Student: The target is an HMA domain-containing protein from Bacteria, and the binder is a nanobody, with each chain numbered sequentially from its first residue.
Target: MIQFQVEGMSCNHCVGAITRAVQGVDPAARVTADVPAQSVKVDSGADVQALRAAIEEAGYPVKSAA
Starting binder: QVQLVESGGGVVQPGRSLRLSCAASGSIGIVDAVGWYRQAPGKQRELVASIEIFRGRINYADSVKGRFTISRDNSKNTMYLQMNSLKPEDTAVYYCYALILQPLSPSIIEGYTYWGQGTQVTVSS

Modelled complex:
Amino acid sequence: MIQFQVEGMSCNHCVGAITRAVQGVDPAARVTADVPAQSVKVDSGADVQALRAAIEEAGYPVKSAA
Amino acid sequence: QVQLVESGGGVVQPGRSLRLSCAASGSIGIVDAVGWYRQAPGKQRELVASIEIFRGRINYADSVKGRFTISRDNSKNTMYLQMNSLKPEDTAVYYCYALILQPLSPSIIEGYTYWGQGTQVTVSS
Repeated sequence: MIQFQVEGMSCNHCVGAITRAVQGVDPAARVTADVPAQSVKVDSGADVQALRAAIEEAGYPVKSAA
Repeated sequence: QVQLVESGGGVVQPGRSLRLSCAASGSIGIVDAVGWYRQAPGKQRELVASIEIFRGRINYADSVKGRFTISRDNSKNTMYLQMNSLKPEDTAVYYCYALILQPLSPSIIEGYTYWGQGTQVTVSS
């Protein structure tokens, strides 16, 4: 489980976009988003930097990853 | 929970056509995207075609543009992949998928992709 703090996640469609991006790295990943908190949890065994890069390429800068 | 069942795969000669179907059932949340991936032996799974539901955007891999057509019957929770002018390079297991958004609370949304079990398409003379 990897938690990302992101920017620009304002609506449900943002969660869809982030999930699609993460799926490009790990097709089995599950994403849980808290839109007001700008927080994304990714349940995946994939490399954290690969996931971060995918989220940023989708248009959501990553402020931190834990 | 969402279940996806593919059908329509088979063995065909080059230049022929196949139509794949994907029927969805179960507890369906908000559908964000649907589509088809394929995986050939020794290769990574690749996107073939997709529909982004919110904007209605349809995407195709360059290798299938002009030959494959994705469509959806909203009334039947079924999507289709029409595959024309099939080539040996199209040989793969084809998986349908659905990306579902599930509101867990007023502020928490879960995104998860459901996959079918796959259907084999073999294009061989």
Every structure and every effect on binding discussed here comes from computation, not from a laboratory measurement. The first mutant carries two CDR3 edits, Y97F and G111E. Y97 only grazes the target's Q23, while G111 makes a backbone-to-backbone H-bond with the target's V31. What happens?

Tutor: The mutant is strongly disfavored by the calculation, so the starting design remains the incumbent. The model no longer settles on a reliable placement for either residue, which leaves no new contacts to read. One inference is that glycine, having no side chain, suits this close strand pairing, and a large charged glutamate does not. The edits come together, so neither can be blamed alone.

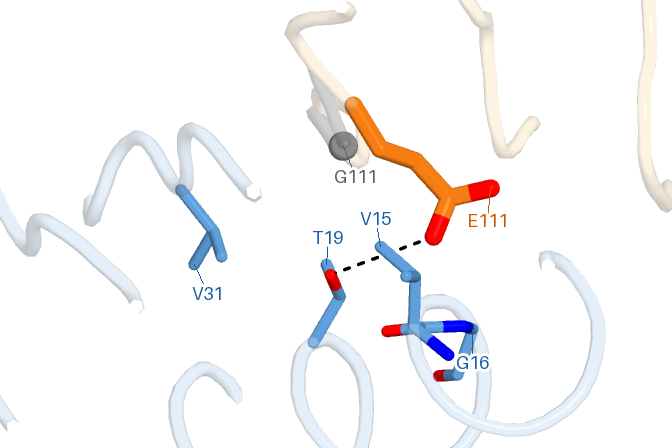
Close-up of G111E in the binder, with the old side chain in gray, the new one in orange and the target's V15, G16, T19 and V31 in blue. Each close-up shows one of several predicted models, with close polar atoms joined by dashes; the text counts only contacts that most of the models share.

Student: The second mutant pairs F54L in CDR2 with Y112R in CDR3. F54 packs against the target's H13, and Y112 against the target's R30. How does it fare?

Tutor: Predicted binding is reduced, and the incumbent stays. L54 still packs on H13, but R112 has no lasting contact with the target. The binder's W115 also loses its side-chain H-bond to the backbone of the target's P27. Arginine facing the target's R30 probably suffers from like charges repelling, though the pairing with F54L keeps that an inference.

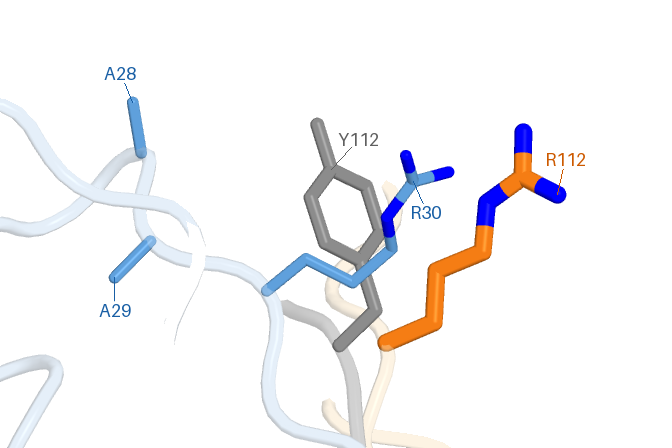
Close-up of Y112R in the binder, with the target's A28, A29 and R30.

Student: T113I is a single edit in CDR3. T113 both H-bonds to and packs on the target's Q23, and isoleucine can only do the second. Does that matter?

Tutor: Predicted binding is essentially unchanged, so the incumbent keeps T113. I113 still packs on Q23 without the H-bond. Around it, D32 and L101 let go of the target's G16, L99 picks it up, L101 reaches the target's N12, and W115 again loses its H-bond to P27. Perhaps isoleucine's extra greasy surface makes up for the missing H-bond.

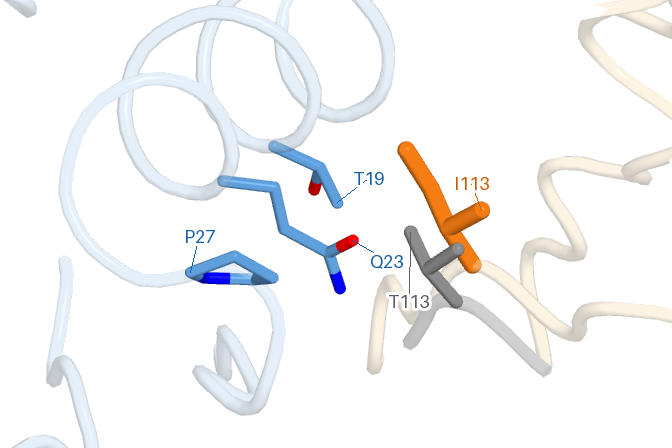
Close-up of T113I in the binder, with the target's T19, Q23 and P27.

Student: Now two CDR3 edits together, L101Y and S107D. L101 packs on the target's V15 and G16. S107 packs on the target's P36, and its backbone H-bonds with the backbone of V35.

Tutor: The calculation disfavors this mutant heavily, and the incumbent is kept. Neither new side chain has a dependable position, so the contacts can't say which edit does the harm. A plausible contributor is charge: D107 puts an acid near the target's own acidic D34, right beside V35.

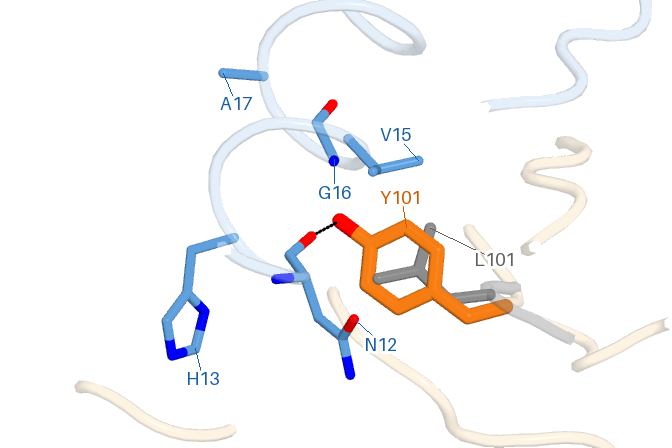
Close-up of L101Y in the binder, with the target's N12, H13, V15, G16 and A17.

Student: The same two positions change again, this time as L101S and S107Y. That swaps a greasy side chain for a small polar one, and a small one for a large aromatic one. Is this combination any different?

Tutor: No, predicted binding is greatly reduced here too, and the incumbent stands. The model again gives no trustworthy pose for either residue. Serine offers little greasy surface to the target's V15, which may be part of the problem, but the share owed to S107Y can't be separated out.

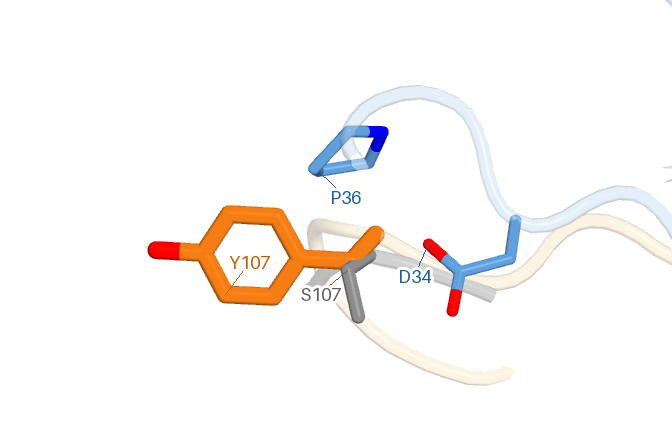
Close-up of S107Y in the binder, with the target's D34 and P36.

Student: L99Y and I109M come next, both in CDR3. L99 packs on the target's T19 and R20. I109 packs on N12 and V15, and its backbone H-bonds with that of A33. Methionine is still greasy, so can the site take it?

Tutor: This mutant is strongly disfavored, and the incumbent is retained. The placement of both residues becomes unreliable. Greasiness alone may not be enough: tyrosine is larger than leucine, and methionine is longer and more flexible than isoleucine, so either could fit poorly. Which one matters more remains open.

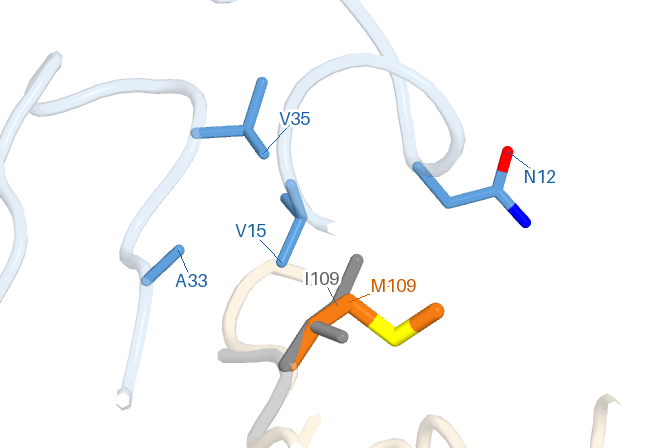
Close-up of I109M in the binder, with the target's N12, V15, A33 and V35.

Student: Another CDR3 pair is I108H with Y112E. I108 packs on the target's D34, and Y112 on its R30. Glutamate opposite arginine sounds sensible.

Tutor: Yet predicted binding falls sharply, and the incumbent is unchanged. There is no credible pose for H108 or E112, so the contacts don't explain the result. What can be inferred is that opposite charge near R30 does not by itself replace tyrosine's broad aromatic surface.

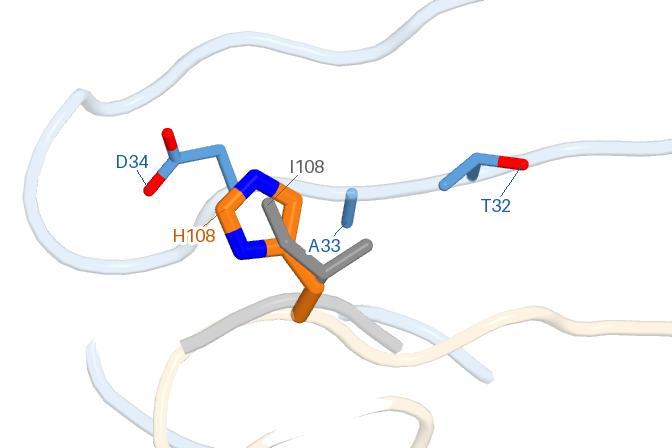
Close-up of I108H in the binder, with the target's T32, A33 and D34.

Student: Here the edits are A33E in CDR1 and S107R in CDR3. A33 just brushes the target's R20, and S107 has the contacts with V35 and P36 described before.

Tutor: Predicted binding is improved, and this mutant becomes the incumbent, carrying both edits forward. E33 forms a salt bridge with the target's R20. R107 gives up the backbone H-bond with V35 but packs on D34 and P36 and forms a salt bridge with D34. L101 gains packing on N12, while D32 loses G16 and W115 loses its contacts with P27. The two new pairs of opposite charges likely outweigh those losses, though the credit can't be divided between them.

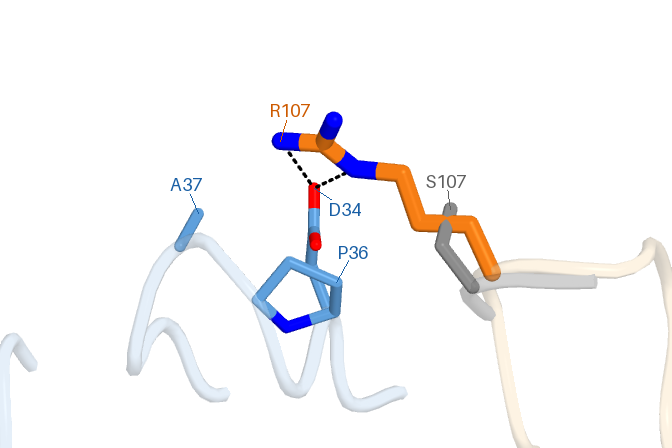
Close-up of S107R in the binder, with the target's D34, P36 and A37.

Student: With E33 and R107 in place, Y112H is tried alone. Y112 now packs on the target's A29 and R30. Is a smaller aromatic ring enough?

Tutor: It is disfavored by the calculation, so Y112 stays in the incumbent. H112 leaves A29 and R30 and merely skims the target's T19, and the binder's E110 stops packing on R30. Since this is a single edit, the loss does trace to position 112, probably because histidine's smaller ring covers less of the target.

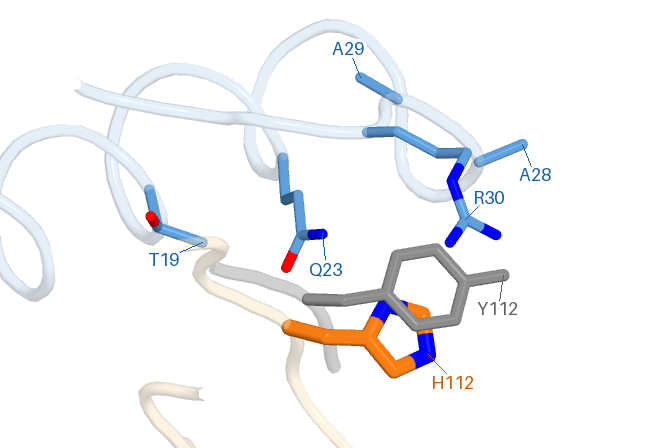
Close-up of Y112H in the binder, with the target's T19, Q23, A28, A29 and R30.

Student: The next mutant joins I30H in CDR1 to R107N in CDR3. I30 hardly meets the target's N12, whereas R107 holds the salt bridge with D34. What does the calculation say?

Tutor: Predicted binding is reduced by a large margin, and the incumbent holds. N107 recovers the backbone H-bond with V35 and still packs on P36, but the salt bridge with D34 is gone. Elsewhere, D32 loses its salt bridge with the target's R20, F54 leaves H13, and L99 leaves R20, although E33, Y37 and Y97 gain packing there. Losing charge pairs may well be costly, but the two edits can't be told apart.

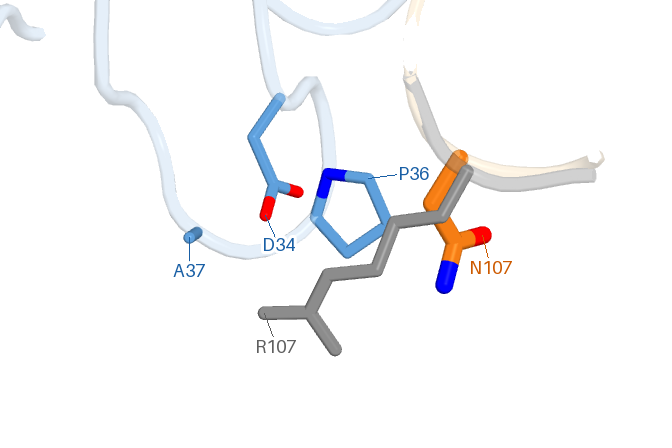
Close-up of R107N in the binder, with the target's D34, P36 and A37.

Student: I30Q and I109L are combined in this mutant. Leucine is about as greasy as isoleucine, so what becomes of the contacts at 109?

Tutor: The mutant is strongly disfavored, and the incumbent survives, even though L109 keeps every contact I109 has: packing on N12 and V15, and the backbone H-bond with A33. Q30 has no lasting contact. The visible losses lie elsewhere: D32's salt bridge with R20, F54's packing on H13 and L99's on R20. The missing salt bridge may be part of the cause, but neither edit can be singled out.

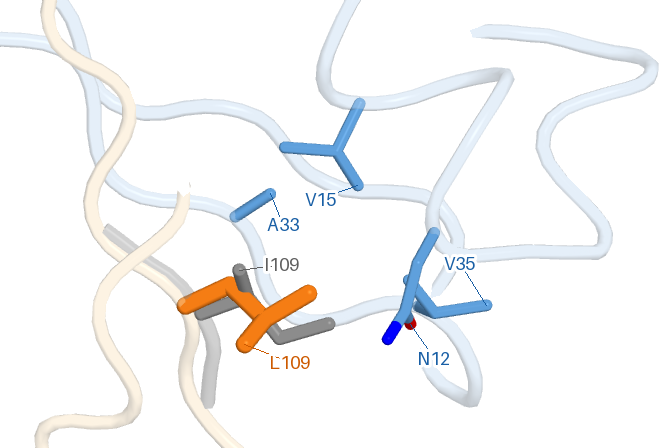
Close-up of I109L in the binder, with the target's N12, V15, A33 and V35.

Student: E110D shortens an acid in CDR3. E110 packs on the target's R30 and forms a salt bridge with it. Does the shorter version do the same job?

Tutor: Predicted binding is reduced, so E110 remains in the incumbent. On paper D110 does the job: it keeps both the packing and the salt bridge, and adds an H-bond to the target's T32. These contacts don't explain the drop. Size is the only obvious difference, and blaming it is a guess.

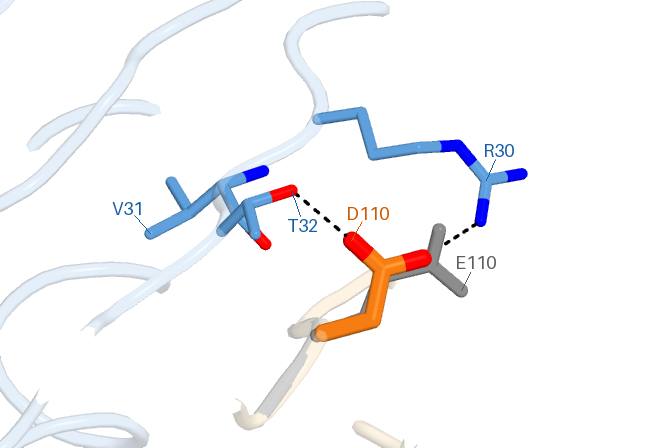
Close-up of E110D in the binder, with the target's R30, V31 and T32.

Student: I30V is tested by itself. It trims a greasy CDR1 side chain that scarcely meets the target's N12.

Tutor: This edit is also disfavored, and the incumbent keeps I30. V30 has no steady contact, but the changes spread. D32 trades its salt bridge with R20 for an H-bond to the target's H13, L101 leaves G16, and E110 stops packing on R30. I30 may therefore support the binding surface indirectly, with valine too small to do so equally well.

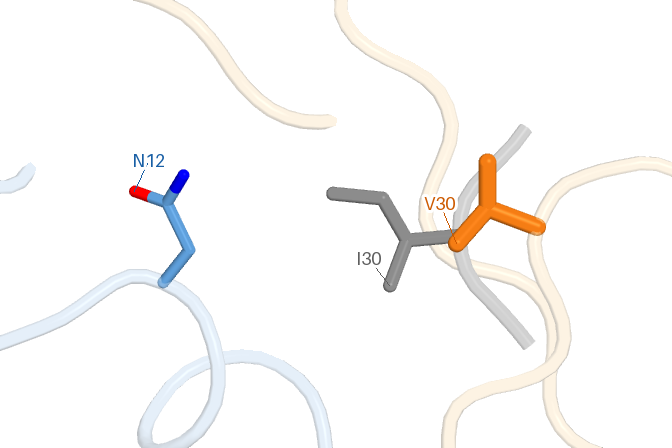
Close-up of I30V in the binder, with the target's N12.

Student: I108V makes a similar trim in CDR3, at the residue that packs on the target's D34. Is the effect similar?

Tutor: Here predicted binding is about level with the incumbent, which keeps I108. V108 packs on D34 just as isoleucine does. The likely reading is that a compact greasy side chain is enough at this position.

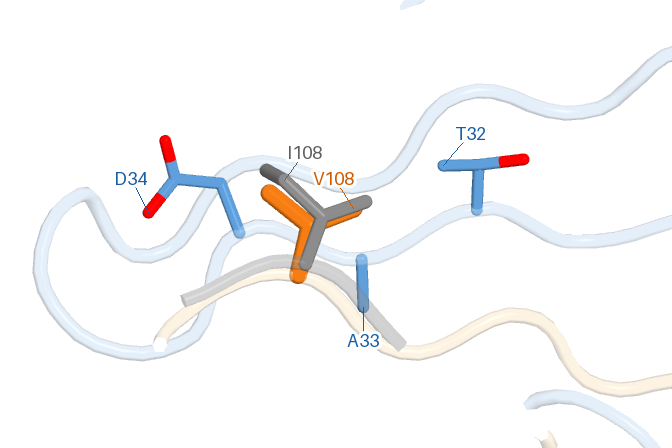
Close-up of I108V in the binder, with the target's T32, A33 and D34.

Student: D32Y removes an acid from CDR1. D32 has a salt bridge with the target's R20, so the edit swaps charge for an aromatic ring.

Tutor: The edit is favored by the calculation and creates a new incumbent, which now carries D32Y, A33E and S107R. Y32 packs on the target's H13 and G16, and its side chain H-bonds to the backbone of A17. The binder's E52, in CDR2, takes up a salt bridge with R20, while L101 loses N12. As a single edit, D32Y earns the credit, probably because tyrosine adds aromatic surface while other acids still serve R20.

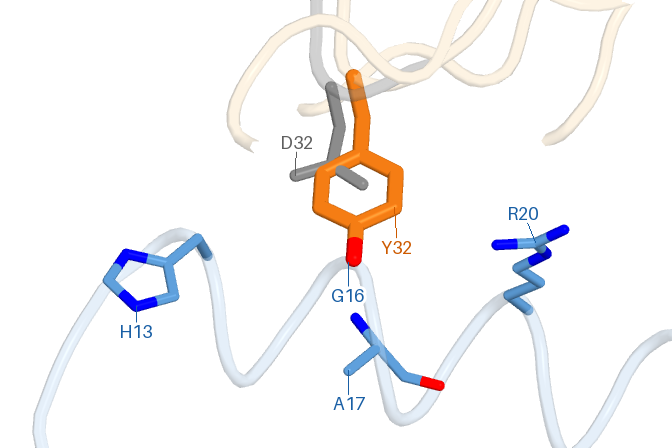
Close-up of D32Y in the binder, with the target's H13, G16, A17 and R20.

Student: On that background come E33D and Y112N. One shortens the acid that pairs with R20, and the other replaces the tyrosine over A29 and R30.

Tutor: Predicted binding is reduced, and the incumbent stays put. D33 preserves the salt bridge with R20, and Y32 gains a side-chain H-bond to the backbone of H13. N112, however, has only slight contact with T19, Q23 and A29, and E110 loses its packing on R30. Asparagine's lack of an aromatic ring probably hurts, but a cost from E33D can't be excluded.

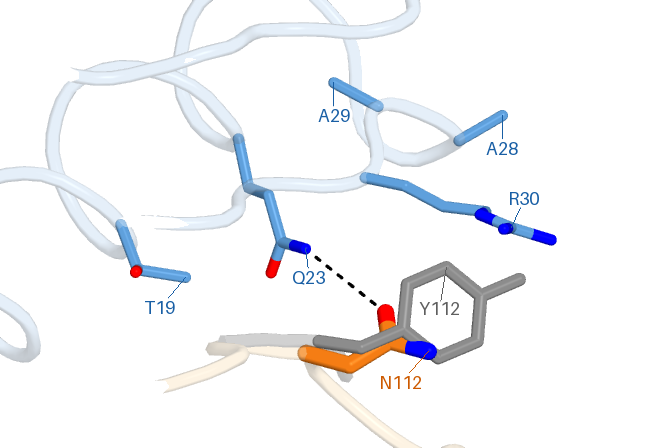
Close-up of Y112N in the binder, with the target's T19, Q23, A28, A29 and R30.

Student: E33A puts the original alanine back at position 33 and leaves everything else alone. Can E52 cover R20 without E33?

Tutor: Apparently not: predicted binding is greatly reduced, and the incumbent keeps E33. A33 only touches R20 lightly, and Y112 loses its packing on A29. This mutant isolates position 33, so E33 matters in this background, most likely through its charge.

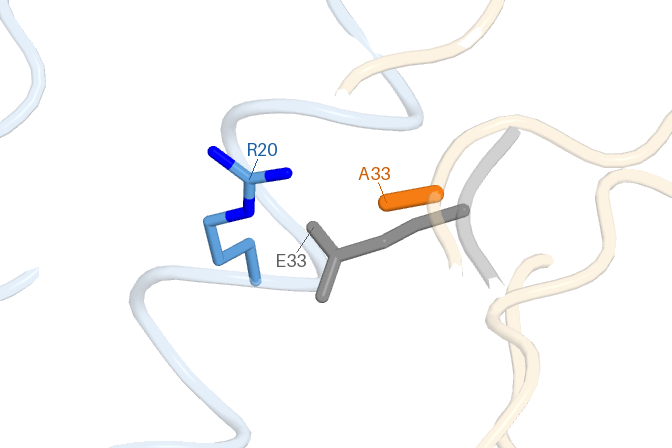
Close-up of E33A in the binder, with the target's R20.

Student: E110Y replaces the acid facing R30 with an aromatic residue. Can packing stand in for the salt bridge?

Tutor: It is disfavored, and the incumbent is unchanged. Y110 still packs on R30, but the salt bridge is lost, as are E52's salt bridge with R20 and Y112's packing on A29. An uncharged tyrosine can't pair with arginine's positive charge, which is a reasonable explanation.

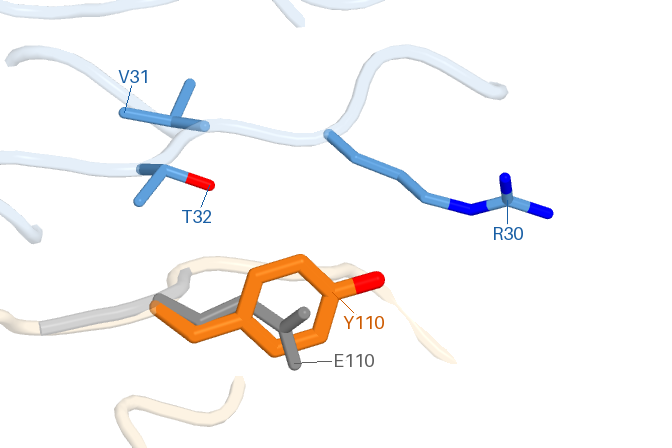
Close-up of E110Y in the binder, with the target's R30, V31 and T32.

Student: Which design stands as the overall best, then?

Tutor: The one carrying D32Y, A33E and S107R. It is predicted to bind far better than the starting design, and its modelled interface is confident.
Final binder: QVQLVESGGGVVQPGRSLRLSCAASGSIGIVYEVGWYRQAPGKQRELVASIEIFRGRINYADSVKGRFTISRDNSKNTMYLQMNSLKPEDTAVYYCYALILQPLSPRIIEGYTYWGQGTQVTVSS

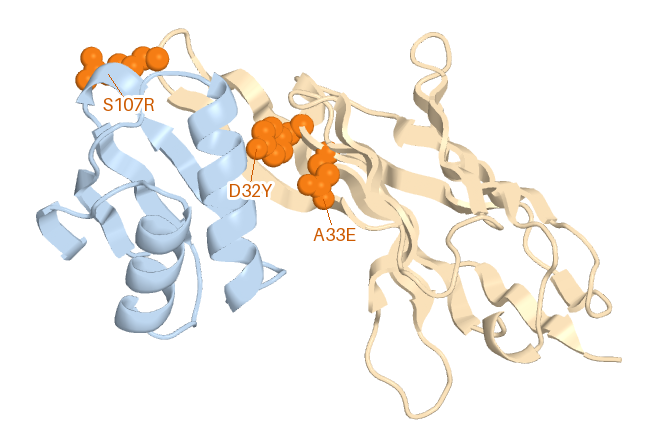
The whole final complex, with the target in pale blue, the binder in pale orange and the side chains that differ from the start as orange spheres.

Student: What does this target want from a binder?

Tutor: The predictions favor matching its charges first. The target's R20 calls for an acid, and E33 is the best-supported choice, with E52 helping. R30 calls for E110: both aspartate and tyrosine do worse there when tested alone. D34 seems to welcome R107, although every edit at 107 arrives with a partner, so that lesson is less certain.

Aromatic surface comes next. Y32 suits H13, G16 and the backbone of A17. Y112 suits A29 and R30; histidine is worse alone, and arginine, glutamate and asparagine all appear in disfavored pairs. F54 packs on H13, but its only replacement, leucine, is never tested alone.

The greasy center is L99, L101 and I109, against the helix residues N12, V15, G16, T19 and R20. Keeping them is the cautious choice, since their replacements fail only in combinations. Position 108 accepts isoleucine or valine, and 113 accepts threonine or isoleucine, at least in the starting background. G111 is best left as glycine, again with the doubt of a paired test, and I30 deserves keeping despite its meager contact.

What the predictions advise against is removing the acid at 33 or 110, shrinking the ring at 112, or judging an edit by its listed contacts alone: E110D keeps its contacts and still loses ground.